Design review of a minibinder against YbiA

The starting design is an 84-residue helical minibinder directed at the bacterial N-glycosidase YbiA. Every structure and outcome described here is computed, and no binding has been measured.

Target sequence: MTQKIYFYRVNEPYGVFSNFHSTGFSVSEIWWPTVEHYFQAQKFHDEILRGKIRSLTSPMEAAKVGRSRNYPLREDWELIKDDVMRFAVLKKFSQNDEAKNILLSTGGAELIEHTKNDRYWADGGDGTGKNMLGKILMETRSVLHK

Starting design: QNMTDASIDRAFDLMLRFIDETIEDPNVAVDLQQVFVSPFPNGDPVDEEQLDDLEDDLLELLEERGESGRAKRLLREVFAEIRQ

In silico complex, binder last:
């Protein structure tokens, strides 16, 4: 029977899977403090705005800017958002040995982001959500396994 | 009744201020941030039932983490102001 691992809050055993976790990474020699900062910044073409988001103290501040209608969202965002998440997650876990080891330690388990408030990245609380973050984590686990 | 974009921006500011001024444990702070943000991404409407559920989830988190009764009272005041 396939084991299921549910994650959501940063302060849980698999909290490192959260996009809010303070496991940062570099992209082309530019440091990003969390996946959330990176993901929200990629919504916009404006490099000054991207730099502002990267420098915010908290992932919640990054999320606030990312949902704002005060800035033009890139027109192709819905087409690329999964690939943006895949790239960020791969960078995070390939560049952080402790996080990588935790991810690999999950073996063949199904990884599920568990919250009622997100049906795309998470399971919707009742298992009916798409769980795209969990799927991307499992893809990344496979890639990093060798 | 659904929140406007301006009301949501105000809600983020109120919540960020509460966390900064009231929550000393950075692990509790990041958990509160994550739970609070979850219903607001991508501009989906947020109604009174979702606000009630969100407030309840945040109060439960504070209790689970052993935060003071003062922190819980202040959080209720934040949500009263958000609903204003």
């Amino acid at each position: 029977m396939t084991q299921k691992i549910y994650f959501y809050r940063v302060n849980e055993p698999y909290g490192v899977f959260s996009n809010f976790h303070s496991t940062g990474f570099s992209v082309s020699e530019i440091w990003w403090p969390t996946v959330e900062h990176y993901f929200q910044a990629q919504k916009f073409h404006d490099e000054i705005l991207r730099g502002k988001i990267r420098s915010l103290t908290s992932p919640m501040e990054a999320a606030k800017v990312g949902r704002s209608r005060n800035y033009p969202l890139r027109e192709d965002w819905e087409l690329i958002k999964d690939d943006v998440m895949r790239f960020a997650v791969l960078k995070k876990f390939s560049q952080n040995d402790e996080a990588k080891n935790i991810l690999l330690s999950t073996g063949g388990a199904e990884l599920i982001e568990h919250t009622k408030n997100d049906r795309y990245w998470a399971d919707g609380g009742d298992g009916t959500g798409k769980n795209m973050l969990g799927k991307i984590l499992m893809e990344t686990r496979s890639v990093l396994h060798k | 009744q659904n929140m406007t974009d301006a009301s949501i921006d105000r809600a983020f500011d109120l919540m960020l201020r509460f966390i900064d001024e009231t929550i000393e444990d950075p692990n509790v702070a990041v958990d509160l941030q994550q739970v609070f943000v979850s219903p607001f991404p991508n501009g989906d409407p947020v109604d009174e039932e979702q606000l009630d559920d969100l407030e309840d989830d945040l109060l439960e988190l504070l209790e689970e983490r052993g935060e003071s009764g003062r922190a819980k009272r202040l959080l209720r005041e934040v949500f009263a102001e958000i609903r204003q």

The binder meets the target with three helices. From helix 1, Phe12, Met15 and Leu16 gather around the target's Met60, Ile8 lies against its Arg67, and Asp5 and Asp13 form salt bridges with its basic side chains. From helix 2, Val30, Gln33, Gln34 and Val37 surround the target's Phe20, while Asp31 and Gln34 hydrogen-bond to the target loop running from Tyr8 to Asn11. Farther along that helix, Ser38 and Pro39 meet the target's Asn117. Helix 3 contributes Leu61 and Glu64 against the target's Arg9, and Asp57 against its Lys116. Each trial makes one edit to the binder and is compared with the best design so far.

Trial 1. S38G, in helix 2, is predicted to be tolerated, with little change either way. The binder's Ser38 rests against the target's Asn117 and hydrogen-bonds to it, whereas glycine has no side chain and only grazes Asn117 and the target's Tyr8. The serine's bond therefore seems to be worth little, perhaps because water can satisfy these polar groups about as well. The starting design remains the best so far.

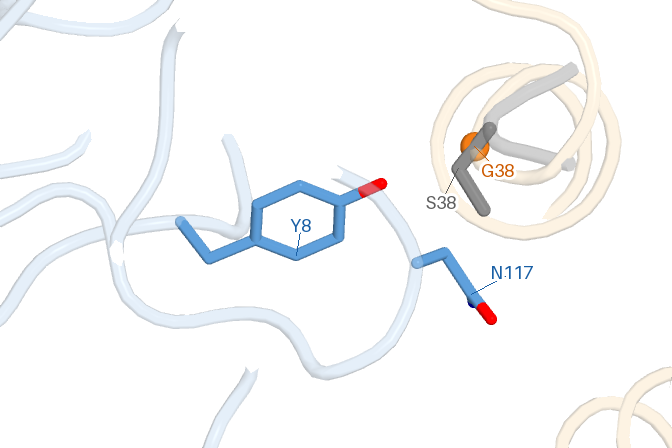
S38G beside the target's Tyr8 and Asn117, with the old side chain in gray, the new one in orange and target residues in blue. The close-ups each come from a single predicted structure, whose polar contacts are dashed; the text counts only contacts that most of the models share.

Trial 2. F12E, in helix 1, is predicted to be severely damaging. The phenylalanine ring lies across the target's Met60, Ala63 and Lys64. Glutamate keeps the contact with Lys64 and gains a salt bridge to the target's Arg67, but it leaves Met60 and Ala63, and the binder's Val37 also loses Ala63. The likely lesson is that an ion pair cannot replace nonpolar cover on this patch, even with positive residues all around it. The edit is dropped.

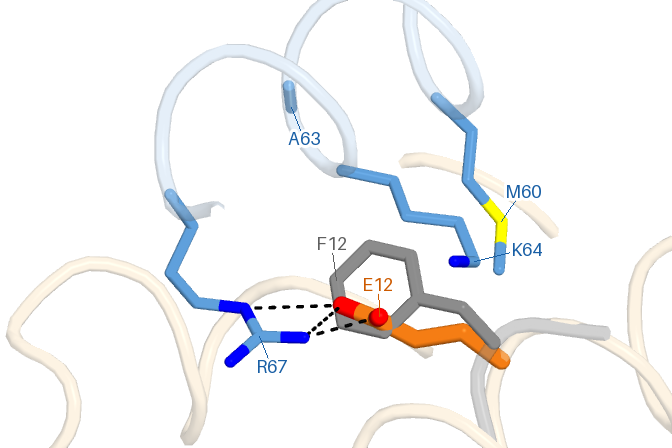
F12E with the target's Met60, Ala63, Lys64 and Arg67.

Trial 3. V37W, in helix 2, underperforms in silico. Valine fits among the target's Phe20, Met60 and Ala63. Tryptophan still reaches Phe20 and Ala63 but loses Met60, and the binder's Gln33 loses its hydrogen bond to the Met60 backbone. The large ring system probably cannot settle into a space that suits a compact, branched side chain, so extra hydrophobic bulk brings no benefit. Val37 stays.

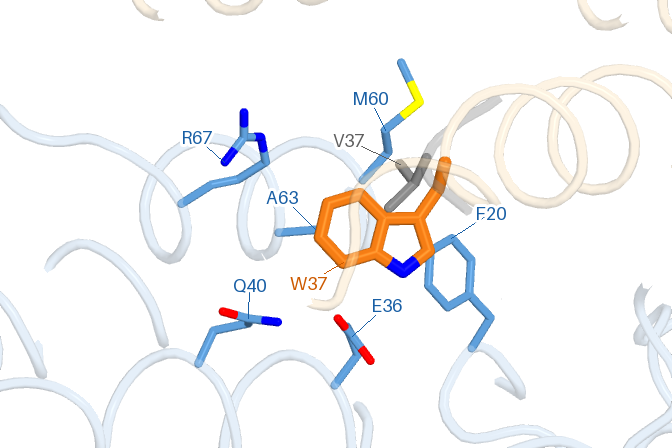
V37W with the target's Phe20, Glu36, Gln40, Met60, Ala63 and Arg67.

Trial 4. With Q33M, in helix 2, predicted binding is about the same. Glutamine lies against the target's Phe20 and Met60 and hydrogen-bonds to the backbone of the latter. Methionine gives up that bond, keeps both packing contacts and also touches the target's Ser58. Filling this space may matter more than the polar end of the side chain, or the added contact may offset the lost bond. The edit is not carried forward.

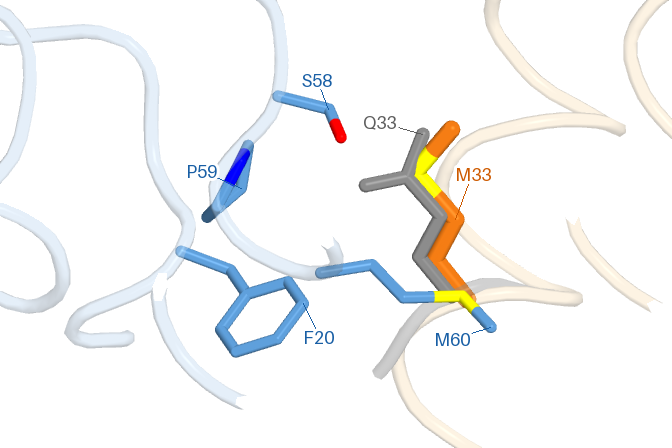
Q33M with the target's Phe20, Ser58, Pro59 and Met60.

Trial 5. I8W, in helix 1, is disfavored by the calculation. Isoleucine leans on the target's Arg67, and although an indole ring can in principle stack against arginine, this one finds no consistent contact with the target. The binder's Val37 gains a backbone hydrogen bond to Arg67, while its Gln33 loses touch with the target's Phe20. Tryptophan may be too bulky to take the isoleucine's place without disturbing the surrounding fit. Ile8 is retained.

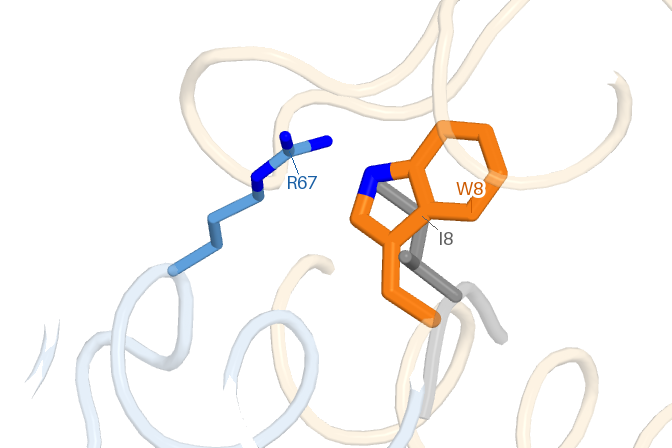
I8W beside the target's Arg67.

Trial 6. With V30E, in helix 2, predicted binding is much weaker. Valine sits against the target's Val10 and Phe20. Glutamate keeps Val10 and adds a hydrogen bond to the target's Asn11, but it loses Phe20. The binder's Gln33, a turn away, also loses Phe20 along with its bond to the target's Met60 backbone. A charge on this nonpolar surface is probably costly to strip of water, and the new hydrogen bond does not appear to repay that cost. The valine stays.

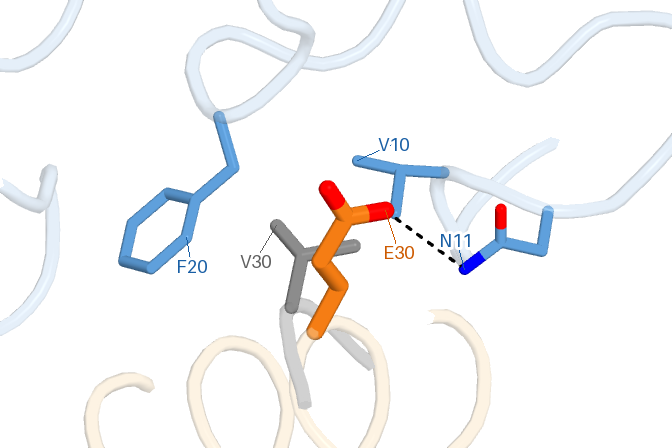
V30E with the target's Val10, Asn11 and Phe20.

Trial 7. N27D, in helix 2, comes out level in silico. The binder's Asn27 touches the target's Asn11 and bonds to it through its own backbone. Aspartate, of almost the same shape, keeps the touch without the bond. A negative charge is thus accepted here, unlike at position 30, plausibly because this position lies nearer the rim of the interface. The best design so far is unchanged.

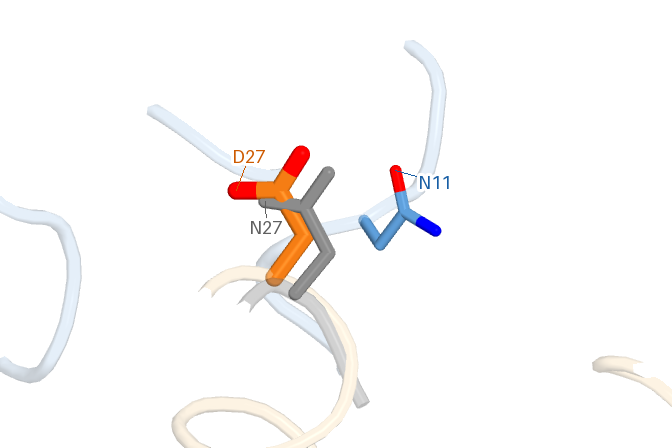
N27D beside the target's Asn11.

Trial 8. L61M, in helix 3, is neither favored nor disfavored by the calculation. Leucine and methionine both lie against the target's Arg9, whose long side chain offers a partly nonpolar surface that either can cover. The binder's Asn27 and Asp31 lose hydrogen bonds to the target's Asn11 without an evident penalty. Leu61 is kept.

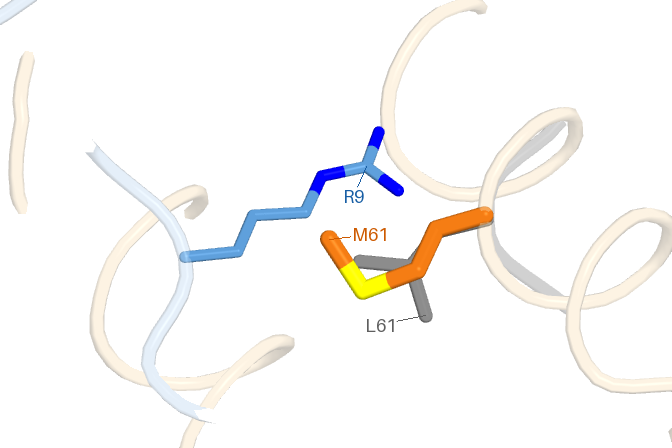
L61M beside the target's Arg9.

Trial 9. I8T, in helix 1, is predicted to be tolerated, with no real gain. Threonine is branched close to the backbone, as isoleucine is, and preserves the contact with the target's Arg67. Taken with I8W, this suggests that the position needs a side chain of modest size more than a strongly hydrophobic one. The edit is not adopted.

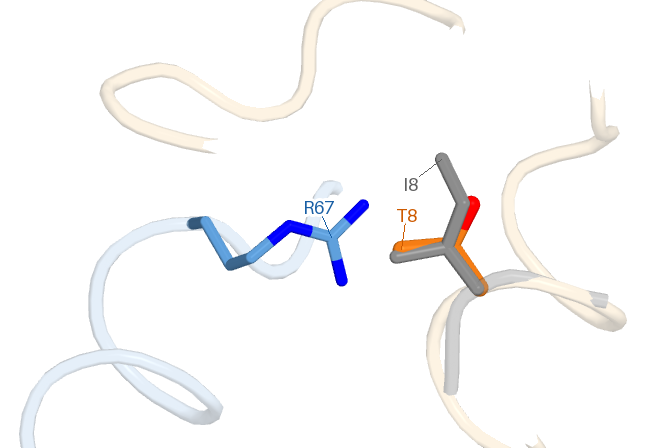
I8T beside the target's Arg67.

Trial 10. F12R, in helix 1, underperforms in silico by a wide margin. The calculation cannot place this variant on the target with confidence, so there are no reliable new contacts to read. In the earlier arrangement, arginine would replace the ring covering the target's Met60 and Ala63 and bring a positive charge close to its Lys64 and Arg67. Repulsion may contribute, but since glutamate also fares very badly, the common cause is more likely the exchange of a nonpolar ring for a charged group. Phe12 stays.

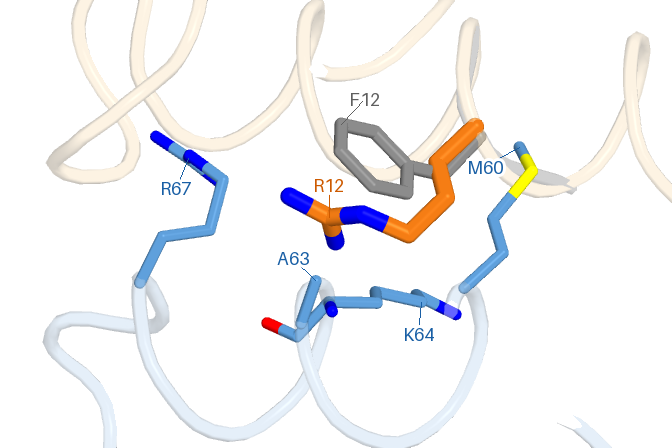
F12R laid onto the earlier design's pose, with the target's Met60, Ala63, Lys64 and Arg67.

Trial 11. D13E, in helix 1, leaves predicted binding essentially unchanged. Aspartate forms a salt bridge with the target's Lys64, while the longer glutamate only brushes it. This particular ion pair appears dispensable, as exposed salt bridges often are, although the edit preserves the charge and so does not test general electrostatic attraction. The starting design is still the best so far.

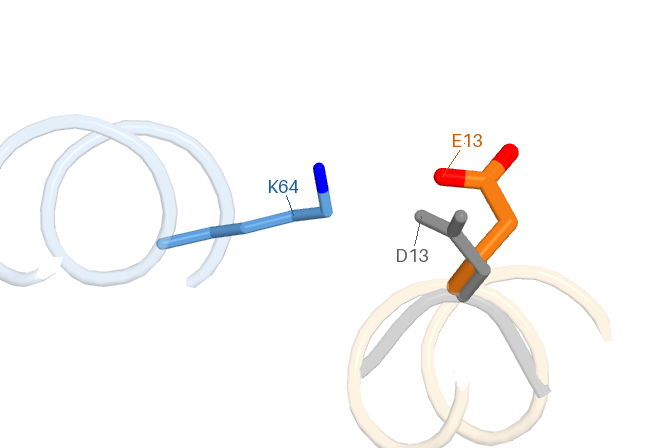
D13E beside the target's Lys64.

Trial 12. P39L, in helix 2, is predicted to be advantageous. The binder's Pro39 rests on the target's Asn117 and leucine makes only slight contact there, so direct packing does not explain the gain. Nearby, the binder's Pro41 comes into contact with the target's Asp118. Farther off, the binder's Gln34 picks up the target's Arg9 and its Asp31 loses contacts with that loop, but similar shifts accompany both neutral and damaging edits. Proline lacks the backbone NH that a helix normally uses, so replacing it may let this stretch settle more favorably. The variant becomes the best design so far.

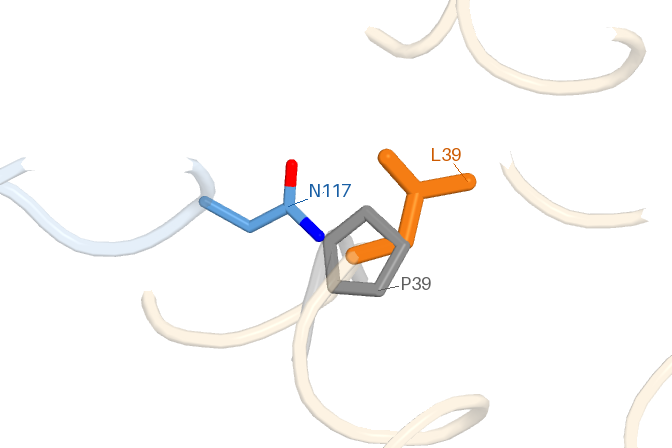
P39L beside the target's Asn117.

Trial 13. D9E, in helix 1 of the design now carrying Leu39, is predicted to be neutral. In that design the binder's Asp9 forms a salt bridge with the target's Lys64. Glutamate lies against the lysine without forming the bridge. As at position 13, the exact geometry of the acidic side chain seems to matter little. Asp9 is kept.

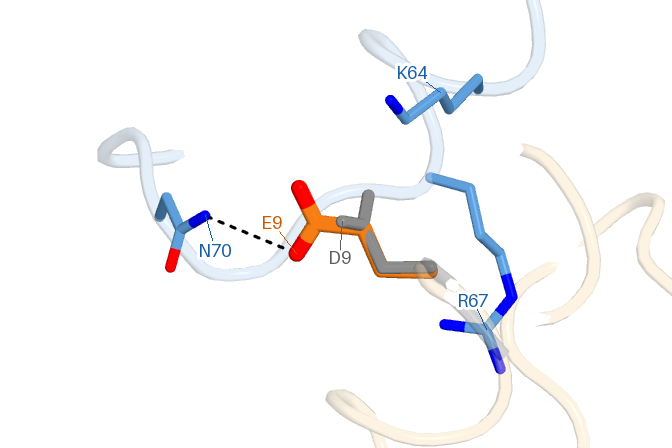
D9E with the target's Lys64, Arg67 and Asn70.

Trial 14. P41Y, in helix 2, outperforms the best design so far in silico. Proline touches only the target's Asp118. Tyrosine instead reaches the target's Glu36, Phe39 and Trp121 and hydrogen-bonds to Glu36. A ring with a hydroxyl suits such a site, offering a nonpolar face to the aromatic residues and a donor to the carboxylate. Smaller shifts elsewhere go both ways, with the binder's Val30 gaining contact with the target's Phe20 and its Phe12 losing the target's Ala63. The newly engaged site is the likeliest source of the gain, though removing proline may also help. Tyr41 is carried forward together with Leu39.

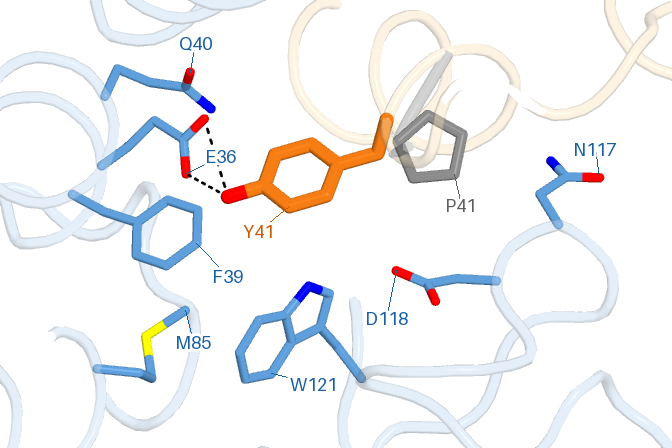
P41Y with the target's Glu36, Phe39, Gln40, Met85, Asn117, Asp118 and Trp121.

Trial 15. V35L, in helix 2, makes no appreciable difference to predicted binding. Valine sits against the target's Tyr8, whereas leucine only skims Tyr8 and the target's Asn117. The binder's Ser38 switches its hydrogen bond from Tyr8 to Asn117, and its Gln34 regains a backbone bond to Tyr8. These small exchanges seem to cancel, and the longer side chain finds no additional surface to bury. Val35 remains.

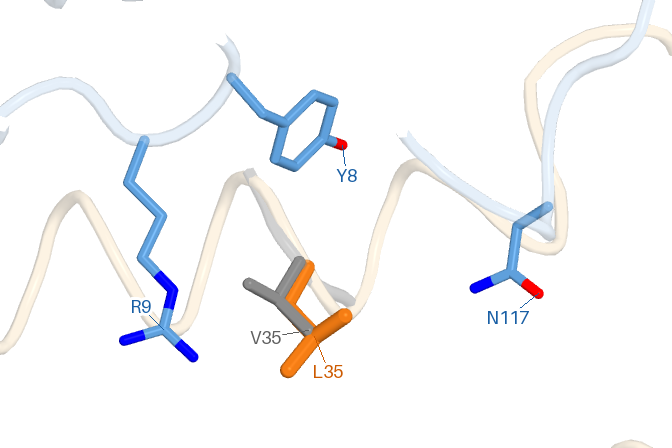
V35L with the target's Tyr8, Arg9 and Asn117.

Trial 16. D53E, in helix 3, performs about equally in silico. Both aspartate and glutamate make only glancing contact with the target's Lys116, so the added length does not produce a salt bridge. A few contacts return elsewhere, including that of the binder's Phe12 with the target's Ala63, without changing the outcome. The edit is not kept.

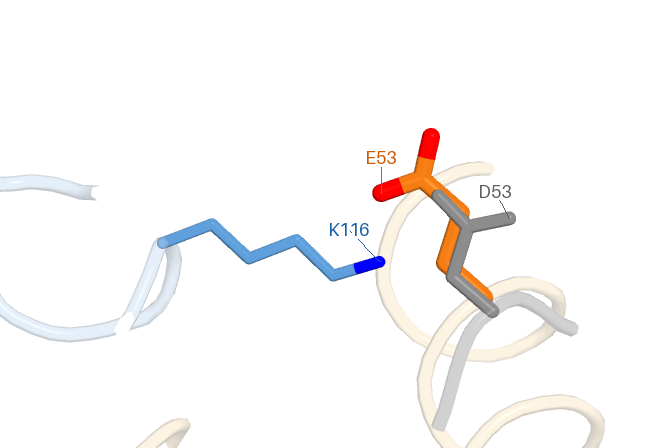
D53E beside the target's Lys116.

The best design overall is the one from trial 14, which carries P39L and P41Y. Its predicted binding is much stronger than that of the starting design, and its interface is modelled with confidence.

Final design: QNMTDASIDRAFDLMLRFIDETIEDPNVAVDLQQVFVSLFYNGDPVDEEQLDDLEDDLLELLEERGESGRAKRLLREVFAEIRQ

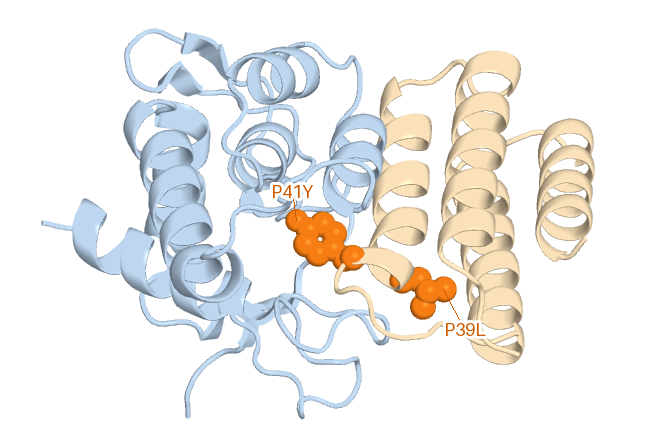
The whole final complex, with the target in pale blue, the binder in pale orange and the side chains that differ from the start as orange spheres.

The predictions favor a binder that keeps nonpolar cover over the target's Met60, Ala63, Phe20 and Val10. Binder positions 12, 30 and 37 carry this core, with phenylalanine at 12 and compact valines at 30 and 37. A charge at 12 or 30 is strongly disfavored, even when it makes a new salt bridge or hydrogen bond. Tryptophan is disfavored at 37 and also at 8, where isoleucine or threonine fits against the target's Arg67.

Beyond that core, the calculation favors leucine over proline at binder position 39, and a tyrosine at 41 that lies against the target's Phe39 and Trp121 while bonding to its Glu36. The binder's Asp31 and Gln34 supply hydrogen bonds to the target's Tyr8 to Asn11 loop, but neither was edited, so their importance is untested. Binder positions 27, 33, 35, 38 and 61 accept the substitutions tried, and lengthening the acidic side chains at 9, 13 or 53 brings no predicted benefit. What this target appears to reward is a closely fitted nonpolar core, extended by an aromatic side chain that can also donate a hydrogen bond.